Interviewer: This site on a bacterial GIY-YIG domain-containing protein mixes arginines and lysines with tyrosines and greasy side chains. How does a minibinder accommodate both charge and grease?

Target: MHYVYLLKSEKDGLLYIGYTNDLKRRFAEHNSGLSKATKPRAPFQLVYYEAYKSRADALFREKNLKRYSRSYQELKKRVKGSI

Starting binder: GIEDLVELMFDFKSNLDDEDFEAMDVLSEIENLLLNYKVYSGNPEILAKKFSELAEDVKEVYEDSGDEKLKKILDRLEEYSKFLEKEVEERKKQ

Designer: We can compare each candidate with the baseline, the best design so far. Every structure and binding effect here is computed, not measured.

Interviewer: Binder E29 rests on target Y16 and pairs with target R41. Is E29→D predicted to bind more strongly?

Designer: No, it appears weaker. D29 hydrogen-bonds to target Y16 and touches A37, but seems too short to keep the salt bridge.

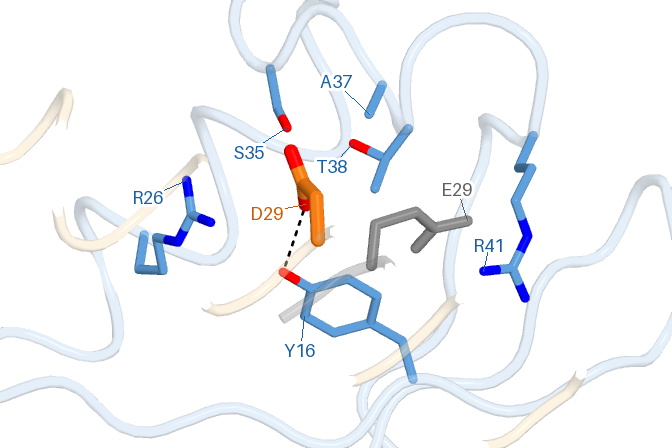
Binder E29→D near target Y16 and R41, with the old side chain gray, the new orange and target residues blue. The close-ups each come from a single predicted structure, whose polar contacts are dashed; the description keeps to bonds found in a majority of the models.

Interviewer: Binder F21 touches target R25 and R26, E31 pairs with target K66, and L35 contacts target I17, K66 and Y72. What would you expect from F21→D, E31→K and L35→M together?

Designer: Expect roughly unchanged binding. D21 pairs with both arginines, K31 pairs with target E62, and M35 adds target L65. These gains may merely offset lost salt bridges.

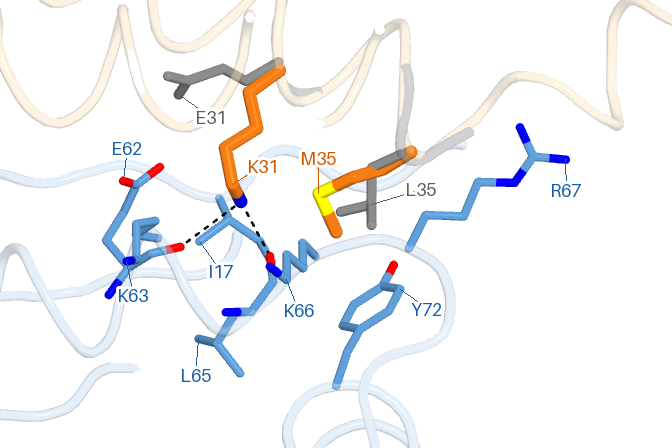
Binder L35→M and E31→K near target I17, E62 and K66.

Interviewer: Suppose L35→K replaces that leucine against target I17, K66 and Y72. What happens?

Designer: Predicted binding weakens sharply. K35 hydrogen-bonds to the backbone of target L65 but leaves I17. A charge probably sits poorly in this greasy patch.

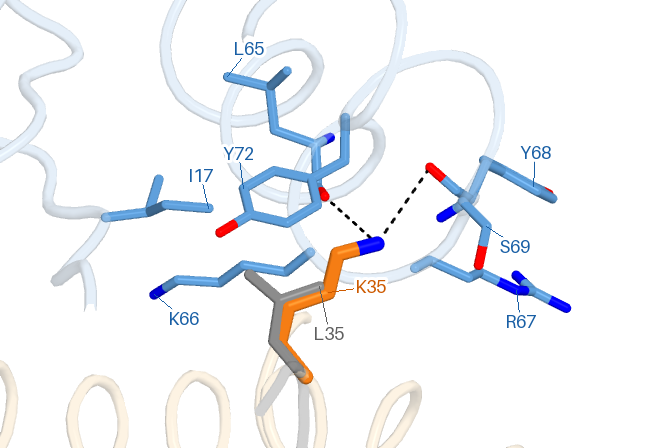
Binder L35→K near target I17, L65 and Y72.

Interviewer: Would L35→M alone, in that same patch, make binding worse or better?

Designer: Neither, by prediction. Methionine keeps the leucine's partners, suggesting that either hydrophobic side chain serves.

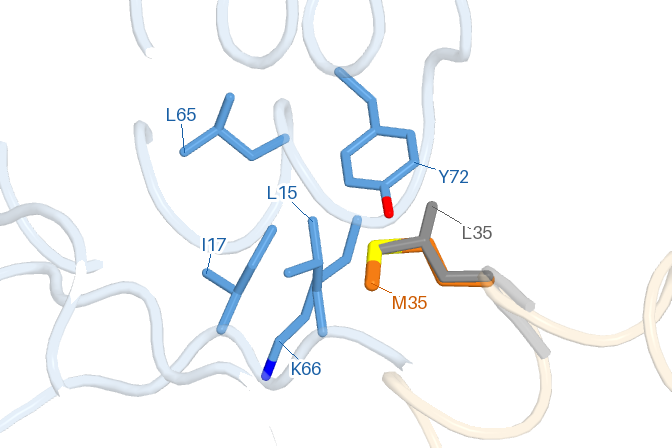
Binder L35→M near target I17, K66 and Y72.

Interviewer: Binder L16's backbone hydrogen-bonds to target R55, V26 touches target A37, and E31 pairs with target K66. Do L16→E, V26→M and E31→V weaken or strengthen binding?

Designer: They weaken it in the model. E16 and M26 only graze the target, and V31 touches target K66 without a salt bridge. No single edit can be blamed.

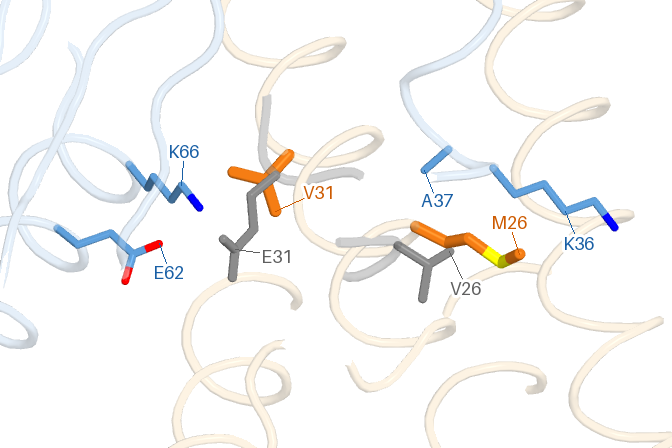
Binder E31→V and V26→M near target A37 and K66.

Interviewer: Binder D25 pairs with target R26 and hydrogen-bonds to target S35. Is D25→N predicted to bind more strongly?

Designer: No, it appears weaker. N25 hydrogen-bonds to target R26, but loses the salt bridge and the other hydrogen bond, apparently without enough compensation.

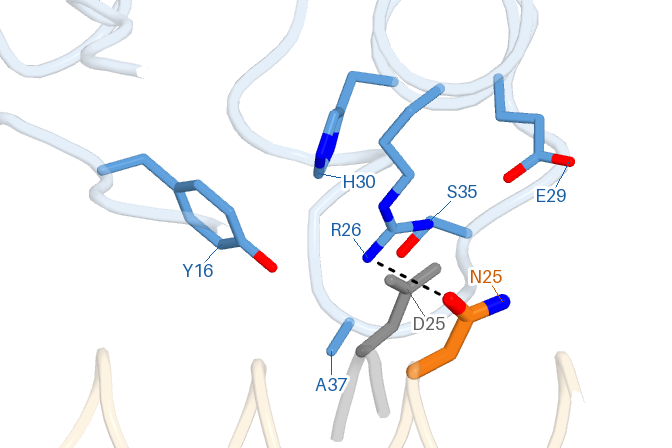
Binder D25→N near target R26 and S35.

Interviewer: In the binder's loop, D18 hydrogen-bonds to target Y19 and N21 and pairs with R55. What would you expect from D18→T?

Designer: Expect weaker binding. Threonine only brushes target N21 and R55, probably lacking the charge and shape to hold that network.

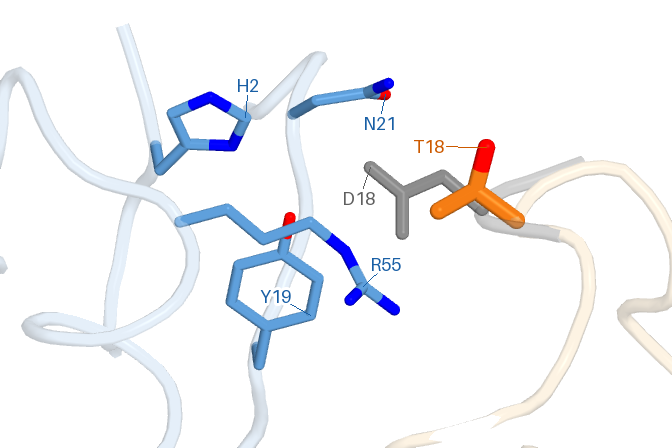
Binder D18→T near target Y19, N21 and R55.

Interviewer: Binder L16's backbone bonds to target R55, E19 grazes target R25, and E60 pairs with target K36. Suppose L16→E, E19→K and E60→I come together?

Designer: Modelled binding weakens. E16 keeps the backbone bond, while K19 and I60 find no lasting partner. Removing acids near basic target residues may contribute, but the effects aren't separated.

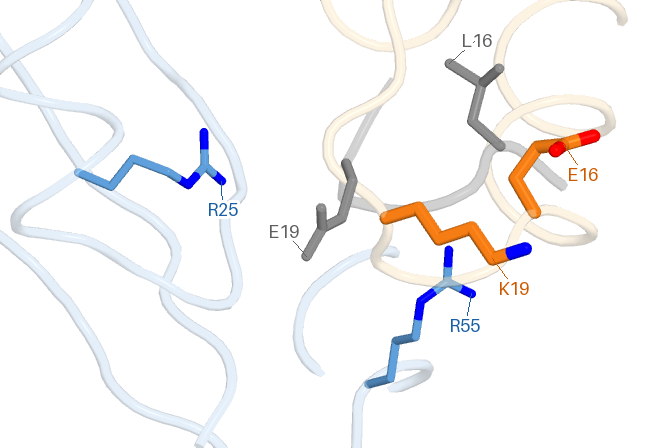
Binder E19→K and L16→E near target R25 and R55.

Interviewer: E3, in the binder's first helix, has no stable contact. Would E3→K be worse or better?

Designer: Neither, in the predictions. K3 sits near target R67, but any repulsion seems to cost little.

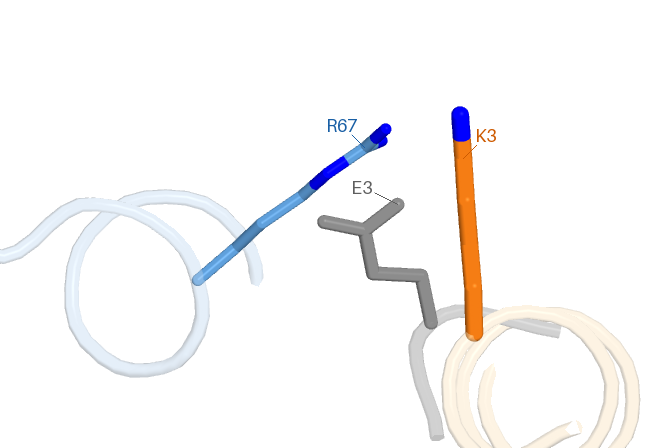
Binder E3→K near target R67.

Interviewer: Binder K13 pairs with target E62, close to target K66. Does K13→N weaken or strengthen binding?

Designer: It greatly weakens predicted binding. The binder can't be placed reliably, so its new contacts are unknown. Losing the salt bridge is a plausible cause.

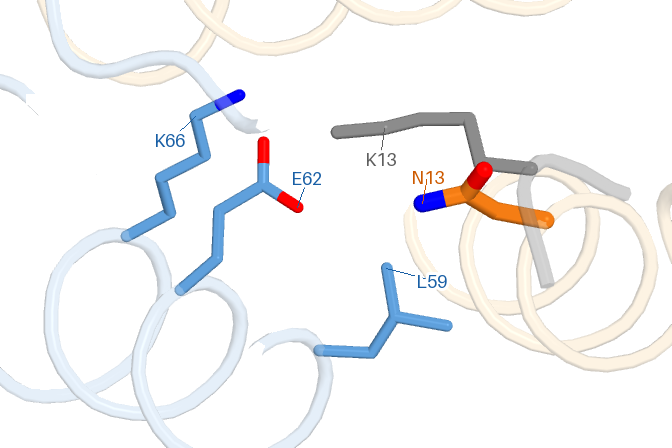
Binder K13→N near target L59, E62 and K66.

Interviewer: Binder V6, also in the first helix, lacks a steady partner. Is V6→K predicted to bind more strongly?

Designer: Yes, it appears stronger, and this candidate becomes the baseline. K6 only skims target R67, so the contacts don't explain the gain.

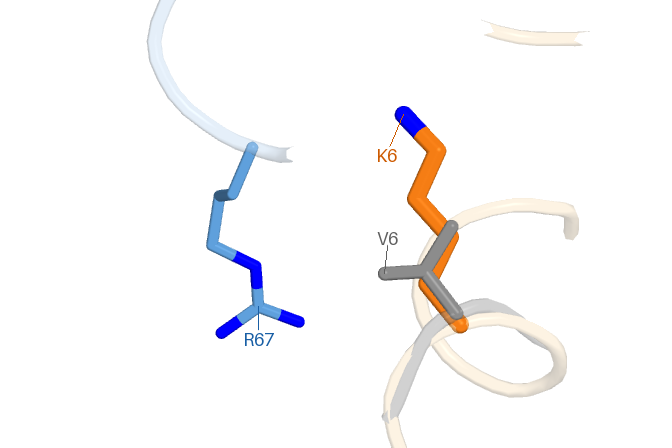
Binder V6→K near target R67.

Interviewer: What would you expect from D25→A, where the binder's second helix bonds to target R26 and S35?

Designer: Expect stronger binding, so it joins K6 in the baseline. A25 lightly touches target Y16, H30 and nearby residues, while binder F21 gains packing against target E29 and H30. Unlike asparagine, a small nonpolar group may allow a shift that repays the lost bonds.

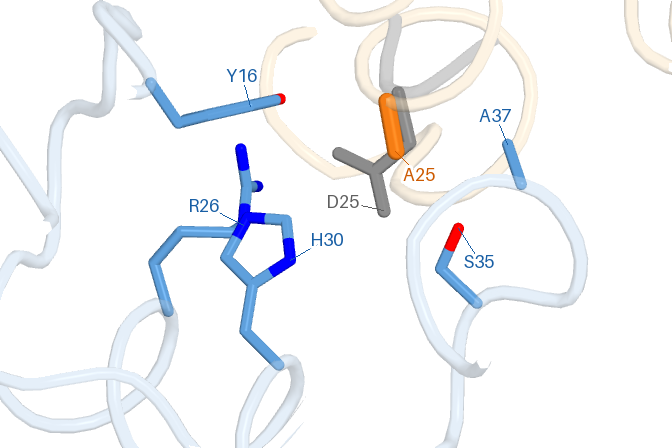
Binder D25→A near target Y16, R26, H30 and S35.

Interviewer: Binder F21 now lies against target R26, E29, H30, L34 and S35, A25 makes those light contacts, and D57 pairs with target K36. Suppose F21→H, A25→D and D57→L are introduced?

Designer: Predicted binding improves, making this the baseline. H21 hydrogen-bonds to target R25 and R26, the restored D25 regains its bonds, and L57, in the third helix, rests against target K36 and A37. Histidine and aspartate may suit the arginines jointly, but no edit earns individual credit.

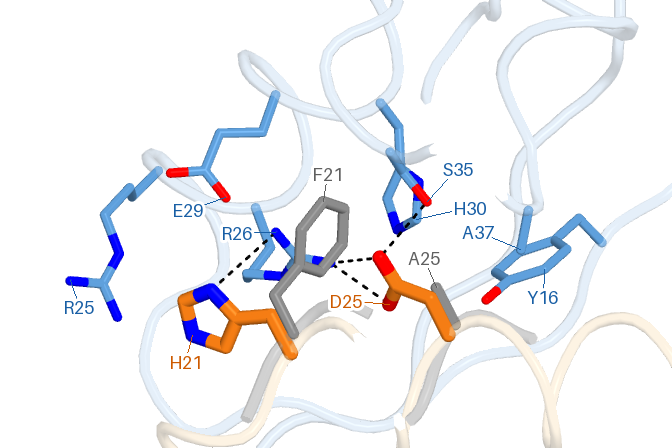
Binder F21→H and A25→D near target R25, R26 and S35.

Interviewer: Binder D18 still engages target Y19, N21 and R55. Would D18→F make binding worse or better?

Designer: Far worse, by prediction. F18 holds no steady contact, and binder E19 takes over those partners. That suggests the loop rearranges, at a cost, to supply another acid.

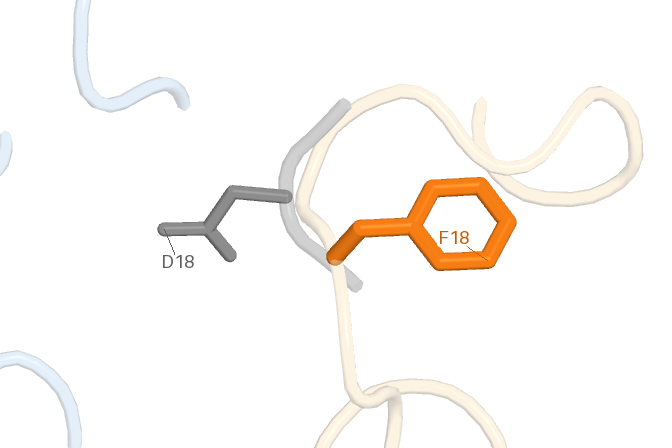
Binder D18→F, with the old binder laid onto the new pose and no target residue close enough to draw.

Interviewer: Binder K6 now leans on target R67. Does K6→Q weaken or strengthen binding?

Designer: Neither; predicted binding is steady, and K6 stays. Glutamine makes the same contact, so positive charge seems unnecessary here.

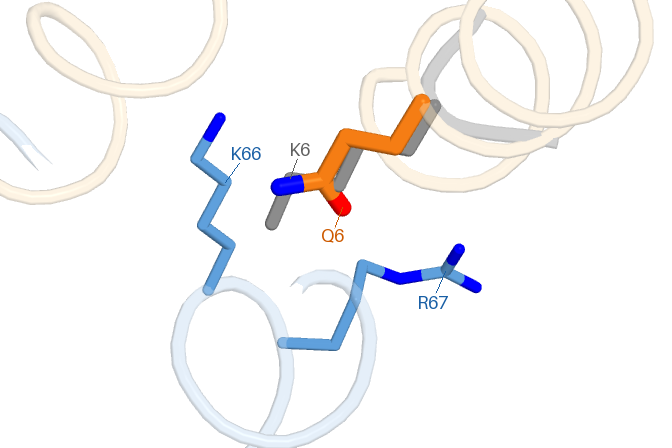
Binder K6→Q near target K66 and R67.

Interviewer: Binder D25 again bonds to target R26 and S35. Is D25→S predicted to bind more strongly?

Designer: No, it appears far weaker. Serine hydrogen-bonds to both but forms no salt bridge, and binder H21 loses hold of target R26. Since alanine helped alongside F21, the charge's value may depend on its neighbours.

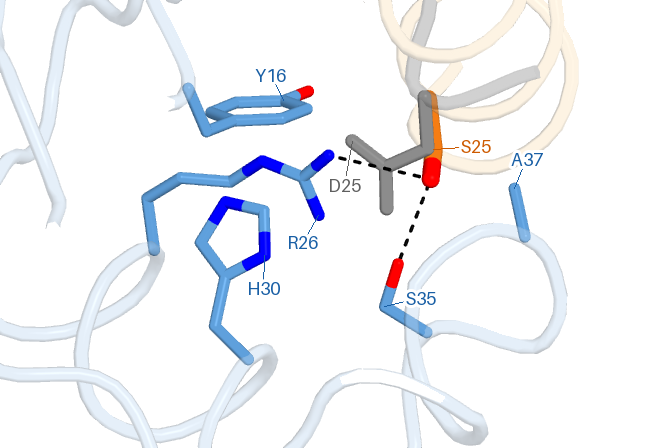
Binder D25→S near target R26, H30 and S35.

Interviewer: Which design comes out best overall?

Designer: The one carrying V6→K, F21→H and D57→L, with D25 restored. It is predicted to bind far better than the start, with a confidently modelled interface.

Final binder: GIEDLKELMFDFKSNLDDEDHEAMDVLSEIENLLLNYKVYSGNPEILAKKFSELAELVKEVYEDSGDEKLKKILDRLEEYSKFLEKEVEERKKQ

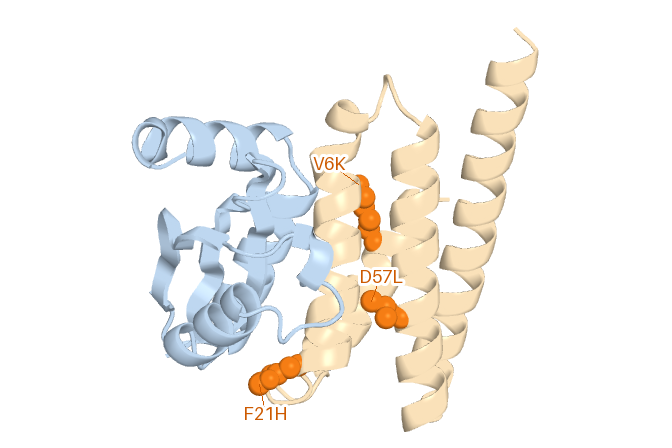
The final complex, with the target pale blue, the binder pale orange and side chains that differ from the start as orange spheres.

Interviewer: What does this target want from a binder?

Designer: The predictions favor well-placed charges: binder K13 against target E62, D18 against target R55, and a glutamate at 29 long enough to reach target R41. Binder position 35 suits leucine or methionine, and position 6 lysine or glutamine. They also favor binder H21, D25 and L57 as a set, though alanine at 25 does well with F21 and D57. Binder E7, F10 and N32 supply further contacts, but their importance is untested.

On the binder, the predictions argue against lysine at 35, asparagine at 13, threonine or phenylalanine at 18, aspartate at 29, and asparagine or serine at 25. Extra hydrogen bonds or salt bridges alone don't ensure a predicted gain.